Our target is a PbsX family transcriptional regulator from Bacteroidales, possibly a single domain of it.

Its sequence is: MNERINEKIKFSVTRWDETAIEEEREQFPVKKAHVEYELTGNLKGKAYVEYLLDYVNENRNDGHLSTANVLGFLVFEGEYKGEKCSFVASEQGLFDKGQLECPGKIIRGTGYFTDKKGQYSYAFEEEESYILLELN

The starting antibody Fv, numbered sequentially along each chain, is: VH: QVQLVQSGAEVKKTGSSVKVSCKASGYNFNDLWIHWVRQAPGQALEWMGHFDNQEDETKYNDKFKGRVTLTVDRSMSTAYMELSSLRSEDTAMYYCKTYWDYLSYWGQGTMVTVSS VL: DIVMTQSPDSLAVSLGERATINCKSSQSLNLLFPPGNVLTWYQQKPGQPPKLLIYWADKRLSGVPDRFSGSGSGTDFTLTISSLQAEDVAVYYCQNQYLGRITFGQGTKVEIK

The predicted pose of the binder on its target:
């Protein structure tokens, strides 16, 4: 069974805790963020993300317009089509002036994701946030 | 301490122009956006536009397009708002404001009265 | 542009009672990066510039009394004054900032009944 499956998963951010890693360094200050998502749809549950953020241009006048390199791990816990599952994914990308390009790759998981490969991307449509998930 | 100090009140005739200044202190002015907001007597707050010091760019509320000019003098840490072709309905309190790390600071306001 | 609509336009509340002000946006304010609801509440007294009370929909600025609280998400937001004091007589505005643009609600006048 090598069927490709595409899912559009709505989510909301329920937590974003951003802290500096090193306050005294003037060059290349890197920050970290603990982030939590709530997912609804065929993939339903919670995601926990630990990001490292390298702000190339931090816009303190309007944070949506900041530019940062993004690296992180996402852990999902919940259900896929009603069956309990979990997975770990890696994310690497760029946040640039209101746009997020940070694809994720599923590394390993449980339940449905035990031997599944997959990837995802983030999308923002009609003022709602989505994960566009591709399963193989 | 962050402070915004604006120029004094102005009385103008219709058809003329007014230029309001806003001097910032306690900021790194070259990284700061200066927003301009007005309020006619008894009316709501109305955003006019901003000057982006980092990119040297402006953004305007379309309502004021063509009549508002926003500039800065970086050597004096001062922002300017010029409103041309004044009408009686431009009678209002004019504020400069900032937004920096979730803190919002306002100038004291400049009353501009427009009469025929 | 995002349209911000407040209700009511005016509100009379007895001293010590709860005042509730609603703000509705024409589109969701729930953003991904930085995440949250970019909604600000201001208090404005006659002859004064607006004073920031609440940012990110529900975060109270340091020094603002505990009786002020914000709530809501998406398109529906509320400012609550749990026990109205005489000094709380003012006009209250909600505000959104999105990609450098600012939009204000029309204001809600709060008075002592």

Every structure and binding outcome here is a computational prediction, and none comes from an assay.

We begin with H:W33R + L:S28Q, where H: and L: mark the antibody's heavy and light chains and unprefixed residues belong to the target. In CDR-H1, H:Trp33 lies against Asn61, Asp62 and Leu65, and its backbone hydrogen-bonds to Asn61. In CDR-L1, L:Ser28 touches Glu127. With these mutations, the antibody is predicted to bind much less strongly. No reliable pose emerges, so we can only suspect that a flexible, charged arginine is a poor substitute for the broad ring. We keep the starting design as the parent, the best design so far.

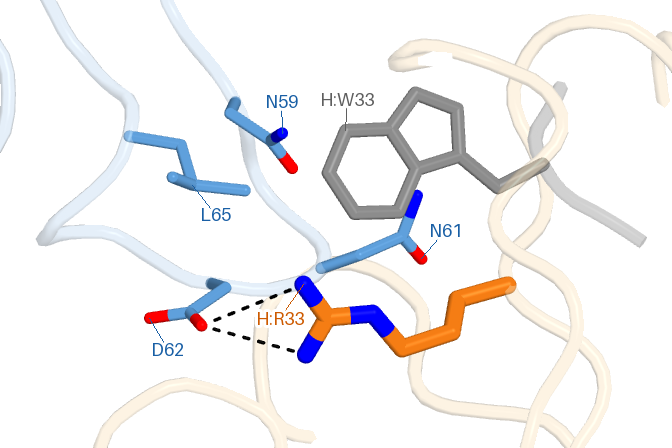
H:W33R beside target Asn59, Asn61, Asp62 and Leu65, with the old side chain in gray, the new one in orange and the target's residues in blue. In every panel, a dashed line is a polar contact in that particular model; only those that persist from model to model count as bonds in the text.

Now take L:L99V, in CDR-L3. The leucine touches Leu65, and its backbone hydrogen-bonds to Asp62. Next to the parent, this variant is expected to bind about equally well. Valine loses Leu65 but keeps the hydrogen bond, suggesting that the side-chain contact adds little. The leucine stays.

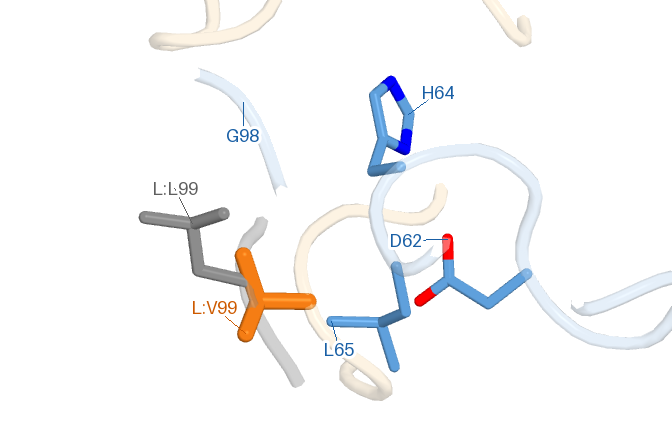
L:L99V with target Asp62, His64, Leu65 and Gly98.

H:D101I changes a CDR-H3 aspartate that rests against Arg60, forming both a salt bridge and a backbone-to-backbone hydrogen bond with it. The predicted effect is that binding gets weaker. The pose is too uncertain to read, but isoleucine cannot pair with a positive charge, so a lost salt bridge is a reasonable explanation. We keep the aspartate.

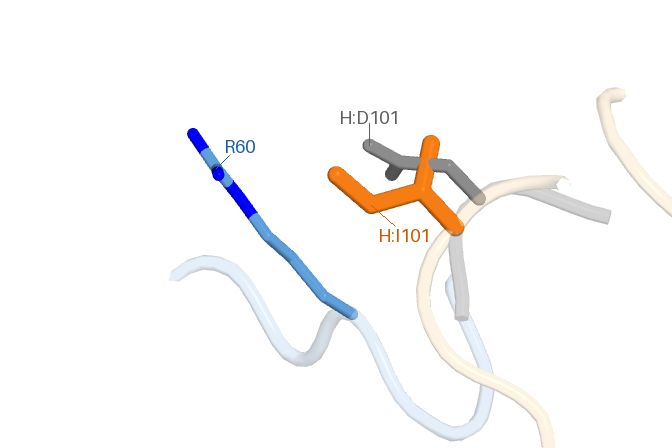
H:D101I with target Arg60.

In CDR-L1, L:P34H replaces a proline that only grazes Gly63 and His64. If we make this mutation, the antibody is predicted to bind more strongly. The histidine itself just brushes Trp16 and Gly63, but its neighbors rearrange. L:Leu32 gains Val13, Trp16 and Tyr37, while L:Pro35 leaves Val13 and Trp16, and L:Val38 leaves His64. Removing a rigid proline probably lets the loop seat its leucine better. This variant becomes the parent.

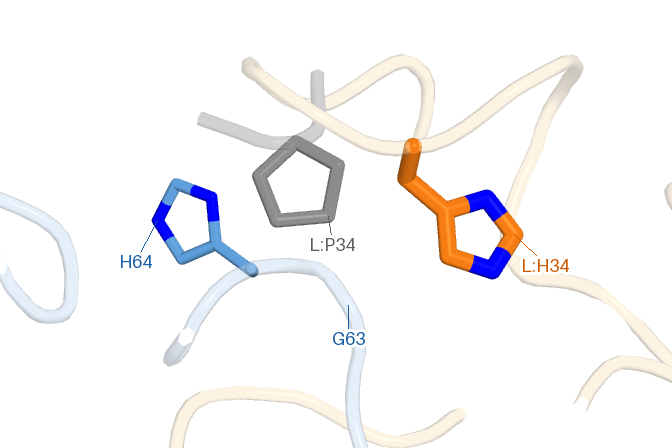
L:P34H with target Gly63 and His64.

Consider H:Y99P + L:G100E, one mutation in each CDR3. The tyrosine leans on Asn61, and the glycine's backbone hydrogen-bonds to Asp62. Against the parent, the variant is computed to bind far worse. The glutamate touches Leu65, but loses that hydrogen bond and brings negative charge close to Asp62. Proline still meets Asn61, yet nearby H:Asp101 lets go of Arg60. Charge repulsion and a distorted CDR-H3 could both contribute, and new hydrogen bonds to Asn61 do not compensate. We discard the pair.

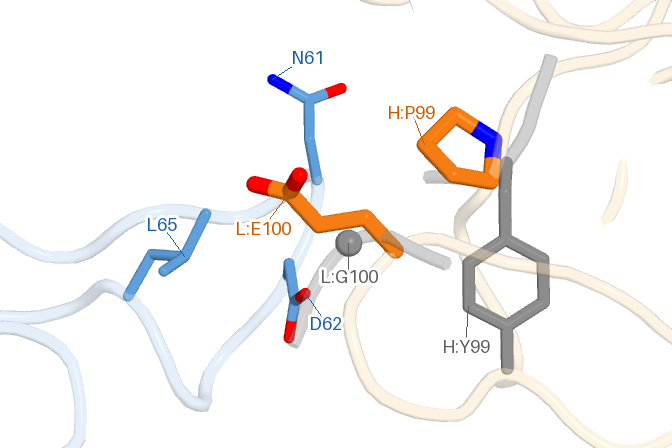
L:G100E and H:Y99P with target Asn61, Asp62 and Leu65.

H:W33H + L:F33I changes the tryptophan over Asn61, Asp62 and Leu65, along with a CDR-L1 phenylalanine now nestled among Trp16, Leu53, Tyr55, Ala68, Val70 and Phe95. The predicted effect is much weaker binding. The pose shifts, and histidine retains only Asn61. Isoleucine keeps several hydrophobic partners but loses Tyr55 and Ala68, while L:Leu32 slips off Val13 and Trp16. Both replacements are smaller and may fill their sites less well. The parent stands.

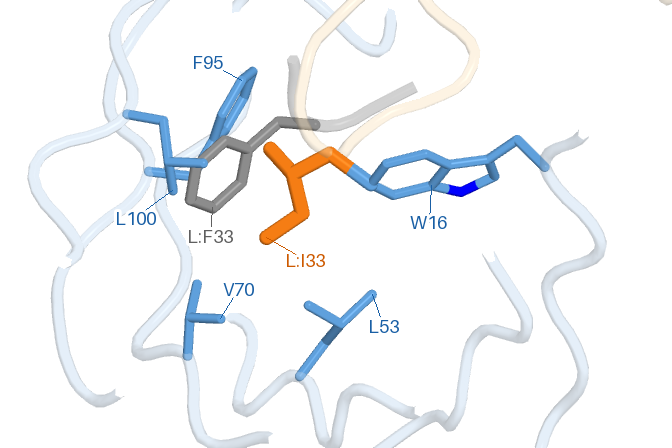
L:F33I with target Trp16, Leu53, Val70, Phe95 and Leu100, the old binder laid onto the new pose.

L:R101K alters a CDR-L3 arginine that has no consistent contact with the target. With this mutation, the antibody is predicted to bind about as strongly. Lysine preserves the charge and also stays clear of the target, so presumably little changes. We retain arginine.

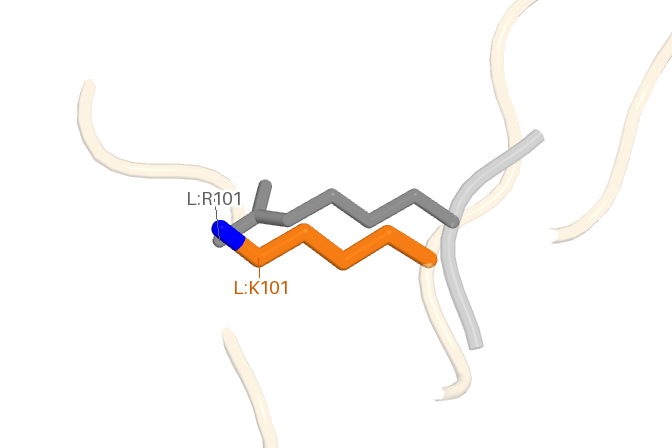
L:R101K, with no target residue close enough to be drawn.

L:L32W + L:N37Q takes us back to CDR-L1. The leucine sits among Val13, Trp16, Tyr37, Phe95 and Phe124, with a backbone hydrogen bond to His64, while the asparagine has no steady partner. Next to the parent, this variant is expected to bind far better. Tryptophan gives up Val13 and the His64 bond, but additionally reaches Tyr51, Val70 and Leu100, and hydrogen-bonds to Tyr37 and Tyr51. Glutamine merely skims Gly63 and His64, and L:Asn30 picks up Glu127. A large ring with a hydrogen-bond donor plausibly suits this aromatic pocket, though we cannot separate the two mutations. Both go into the new parent.

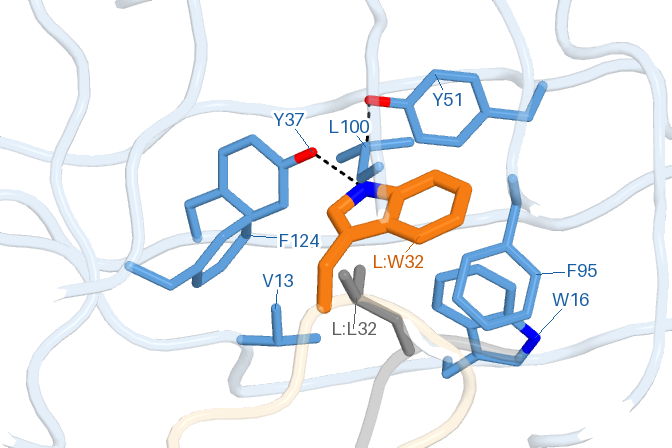
L:L32W with target Val13, Trp16, Tyr37, Tyr51, Phe95, Leu100 and Phe124.

In L:P35I + L:L99Y, the proline currently touches Val13 and Trp16, and the leucine meets His64 and Leu65 while its backbone bonds to Asp62. The expected effect is that binding weakens. Isoleucine retains only Trp16, and L:Asn30 leaves Glu127. Tyrosine keeps the leucine's contacts and adds Gly98. Perhaps this proline helps shape CDR-L1, although the bulkier tyrosine could also carry a cost. Neither mutation is kept.

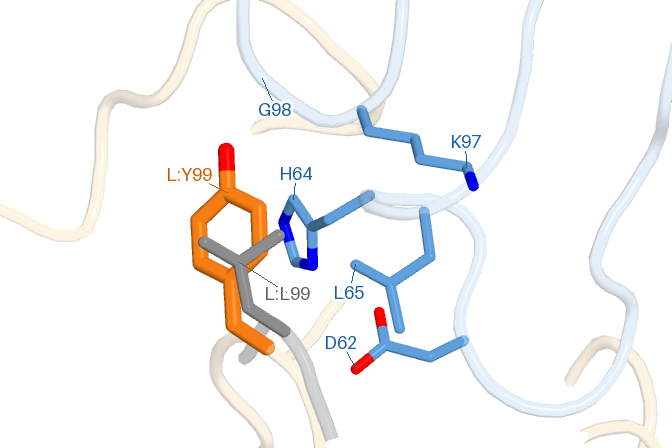
L:L99Y with target Asp62, His64, Leu65, Lys97 and Gly98.

H:W33A + L:Y98L replaces the tryptophan covering Asn61, Asp62 and Leu65, and a CDR-L3 tyrosine beside His64. Mutated this way, the antibody is predicted to bind less strongly. Leucine still touches His64. Alanine holds Asn61 but cannot reach Asp62 or Leu65, and CDR-H2 makes new hydrogen bonds to Glu58 and Asn59. Those apparently fail to make up for the lost aromatic surface, and the parent is unchanged.

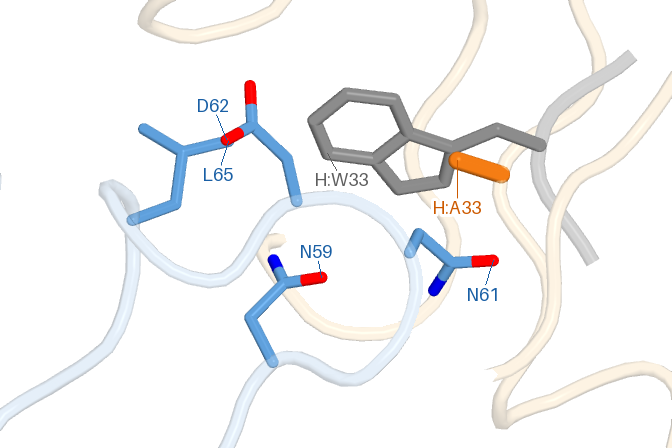
H:W33A with target Asn59, Asn61, Asp62 and Leu65.

Now for L:W32M + L:Q97S. The tryptophan occupies the aromatic pocket, hydrogen-bonding to Tyr37 and Tyr51, and the CDR-L3 glutamine bonds to the backbone of Asn61. Compared with the parent, the variant is modelled to bind far worse. Methionine retains only Leu100 and Phe124, and serine just grazes Asp62 and His64. Poorer pocket filling and the missing hydrogen bonds probably share the blame. We keep both parent residues.

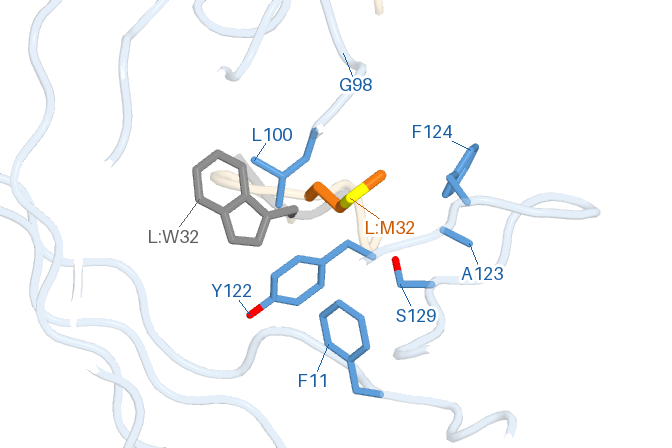
L:W32M with target Phe11, Gly98, Leu100, Tyr122, Ala123, Phe124 and Ser129.

H:W33N + L:P35Y changes the tryptophan on Asn61, Asp62 and Leu65 together with the proline on Val13 and Trp16. The computed effect is a large drop in binding. Asparagine keeps only Asn61, tyrosine finds no steady contact, and H:Trp100 comes away from Asn61. Losing hydrophobic contact at both sites seems to outweigh a new salt bridge from H:Glu55 to Lys97. We set this pair aside.

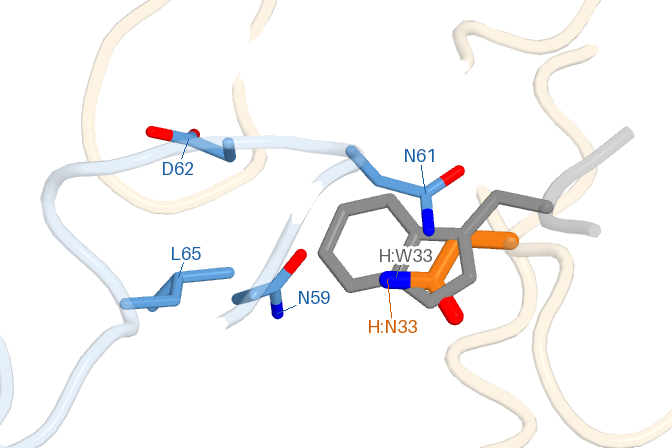
H:W33N with target Asn59, Asn61, Asp62 and Leu65.

With H:Y99L + L:F33W, we again change the tyrosine against Asn61. The phenylalanine now lies among Trp16, Tyr55, Gly63, His64 and Phe95, its backbone bonded to His64. These mutations are predicted to make the antibody bind less strongly. Tryptophan keeps those contacts and adds a hydrogen bond to Tyr55, while leucine hardly reaches Arg60 and Asn61. The looser hold on Asn61 may be responsible, or the larger ring may strain the fit. The parent stays.

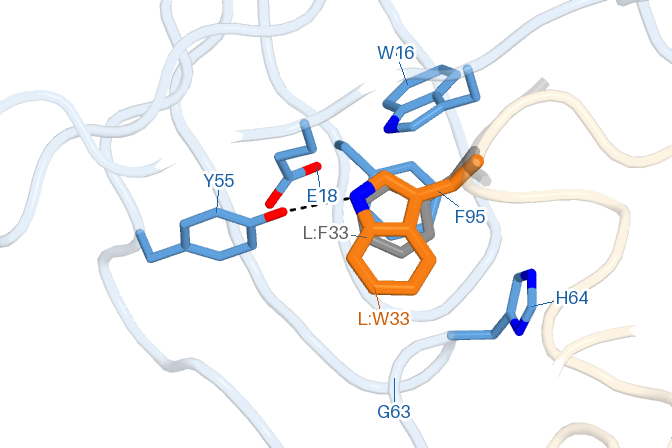
L:F33W with target Trp16, Glu18, Tyr55, Gly63, His64 and Phe95.

L:L31R + L:A57T replaces a CDR-L1 leucine touching His64 and a CDR-L2 alanine with no stable target contact. Next to the parent, this variant is expected to bind better. Arginine still meets His64, and threonine stays out of contact. L:Trp32 gains Phe11, while L:Asn30 loses Glu127, so that link appears dispensable. A positive charge might suit this acidic target, but no new salt bridge appears, and the contacts do not clearly explain the gain. We carry both mutations forward.

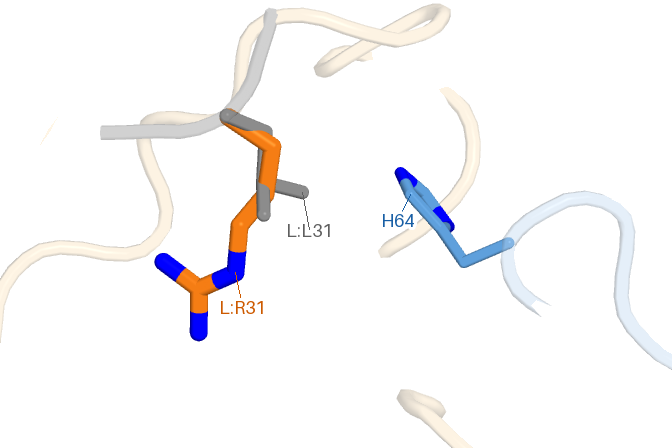
L:L31R with target His64.

H:Q54E + L:F33N changes a CDR-H2 glutamine that brushes Asn59 and Asn61, and the phenylalanine bridging Trp16, Tyr55, Gly63, His64 and Phe95. The predicted effect is that binding gets much weaker. Glutamate only grazes Asn59. Asparagine keeps Trp16, Phe95 and the backbone bond to His64, but loses the ring's other contacts. L:Trp32 also leaves Phe11, while L:His34 gains a hydrogen bond to Glu18. A small polar side chain probably suits this aromatic site poorly, though the added negative charge may hurt too. We keep neither.

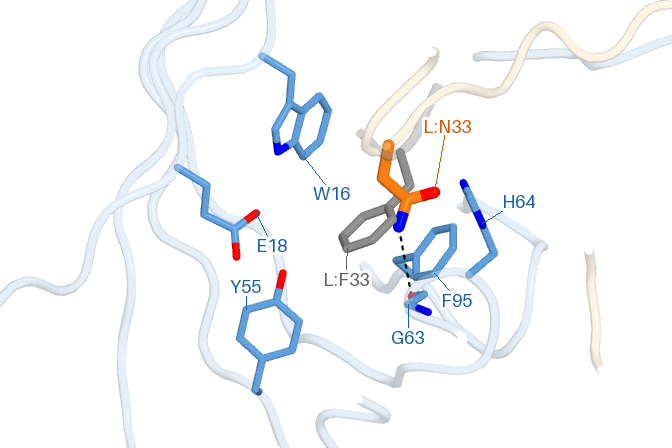
L:F33N with target Trp16, Glu18, Tyr55, Gly63, His64 and Phe95.

H:D31N + L:F33Y changes that same phenylalanine and a CDR-H1 aspartate whose backbone hydrogen-bonds to Asn61. With this pair, the antibody is predicted to bind about as strongly. Asparagine preserves the backbone bond, and tyrosine keeps the ring's contacts while adding a hydrogen bond to Tyr55. Both swaps preserve shape, which may be what matters, since the extra bond brings no evident gain. The parent remains.

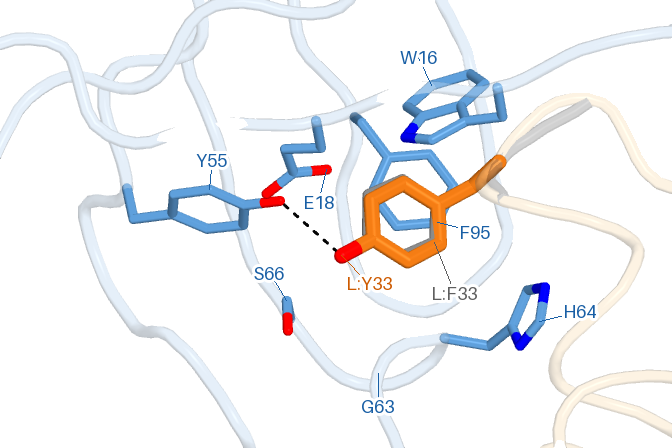
L:F33Y with target Trp16, Glu18, Tyr55, Gly63, His64, Ser66 and Phe95.

H:L32V shortens a CDR-H1 leucine in only marginal contact with Asn61. Next to the parent, the variant is expected to bind about equally well. Valine's contact is just as faint, suggesting that neither side chain contributes much. We leave the leucine in place.

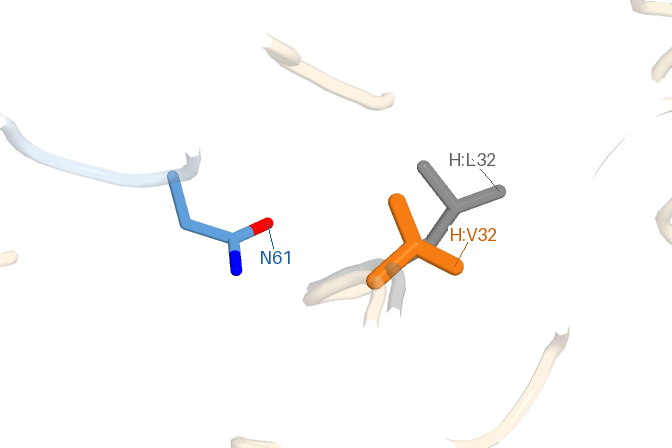
H:L32V with target Asn61.

The best design overall is therefore L:L31R + L:L32W + L:P34H + L:N37Q + L:A57T, with the heavy chain unchanged. It is predicted to bind far better than the starting antibody, through a confidently modelled interface.

Its sequence is: VH: QVQLVQSGAEVKKTGSSVKVSCKASGYNFNDLWIHWVRQAPGQALEWMGHFDNQEDETKYNDKFKGRVTLTVDRSMSTAYMELSSLRSEDTAMYYCKTYWDYLSYWGQGTMVTVSS VL: DIVMTQSPDSLAVSLGERATINCKSSQSLNRWFHPGQVLTWYQQKPGQPPKLLIYWTDKRLSGVPDRFSGSGSGTDFTLTISSLQAEDVAVYYCQNQYLGRITFGQGTKVEIK

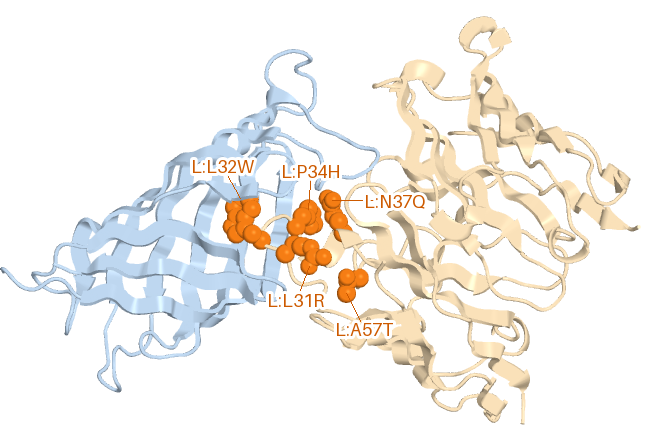
The whole final complex, with the target in pale blue, the binder in pale orange and the side chains that differ from the start as orange spheres.

So what does this target want? First, the predictions favor large hydrophobic rings from CDR-L1, bearing in mind that much of our evidence comes from paired mutations. L:Trp32 fills the pocket lined by Phe11, Trp16, Tyr37, Tyr51, Val70, Phe95, Leu100 and Phe124, and hydrogen-bonds to Tyr37. Beside it, L:Phe33 covers Trp16, Tyr55 and His64, and tyrosine appears acceptable there too. The favored loop has histidine in place of L:Pro34, yet retains L:Pro35 against Val13 and Trp16. Its L:Arg31 rests on His64, though the separate contributions of that arginine, L:Gln37 and L:Thr57 are unresolved.

Second, the predictions favor a close hold on the target loop from Arg60 to Leu65. That means an acidic H:Asp101 for Arg60, a broad H:Trp33 over Asn61, Asp62 and Leu65, and H:Tyr99 and H:Trp100 against Asn61. L:Gln97 supplies a polar side chain for the backbone of Asn61, and the backbones of L:Leu99 and L:Gly100 bond to Asp62. Conservative swaps at H:Leu32, L:Leu99 and L:Arg101 appear neutral. What the predictions disfavor is shrinking the aromatic anchors, removing the charge that pairs with Arg60, or placing an acid beside Asp62, and extra hydrogen bonds elsewhere do not make up for such changes.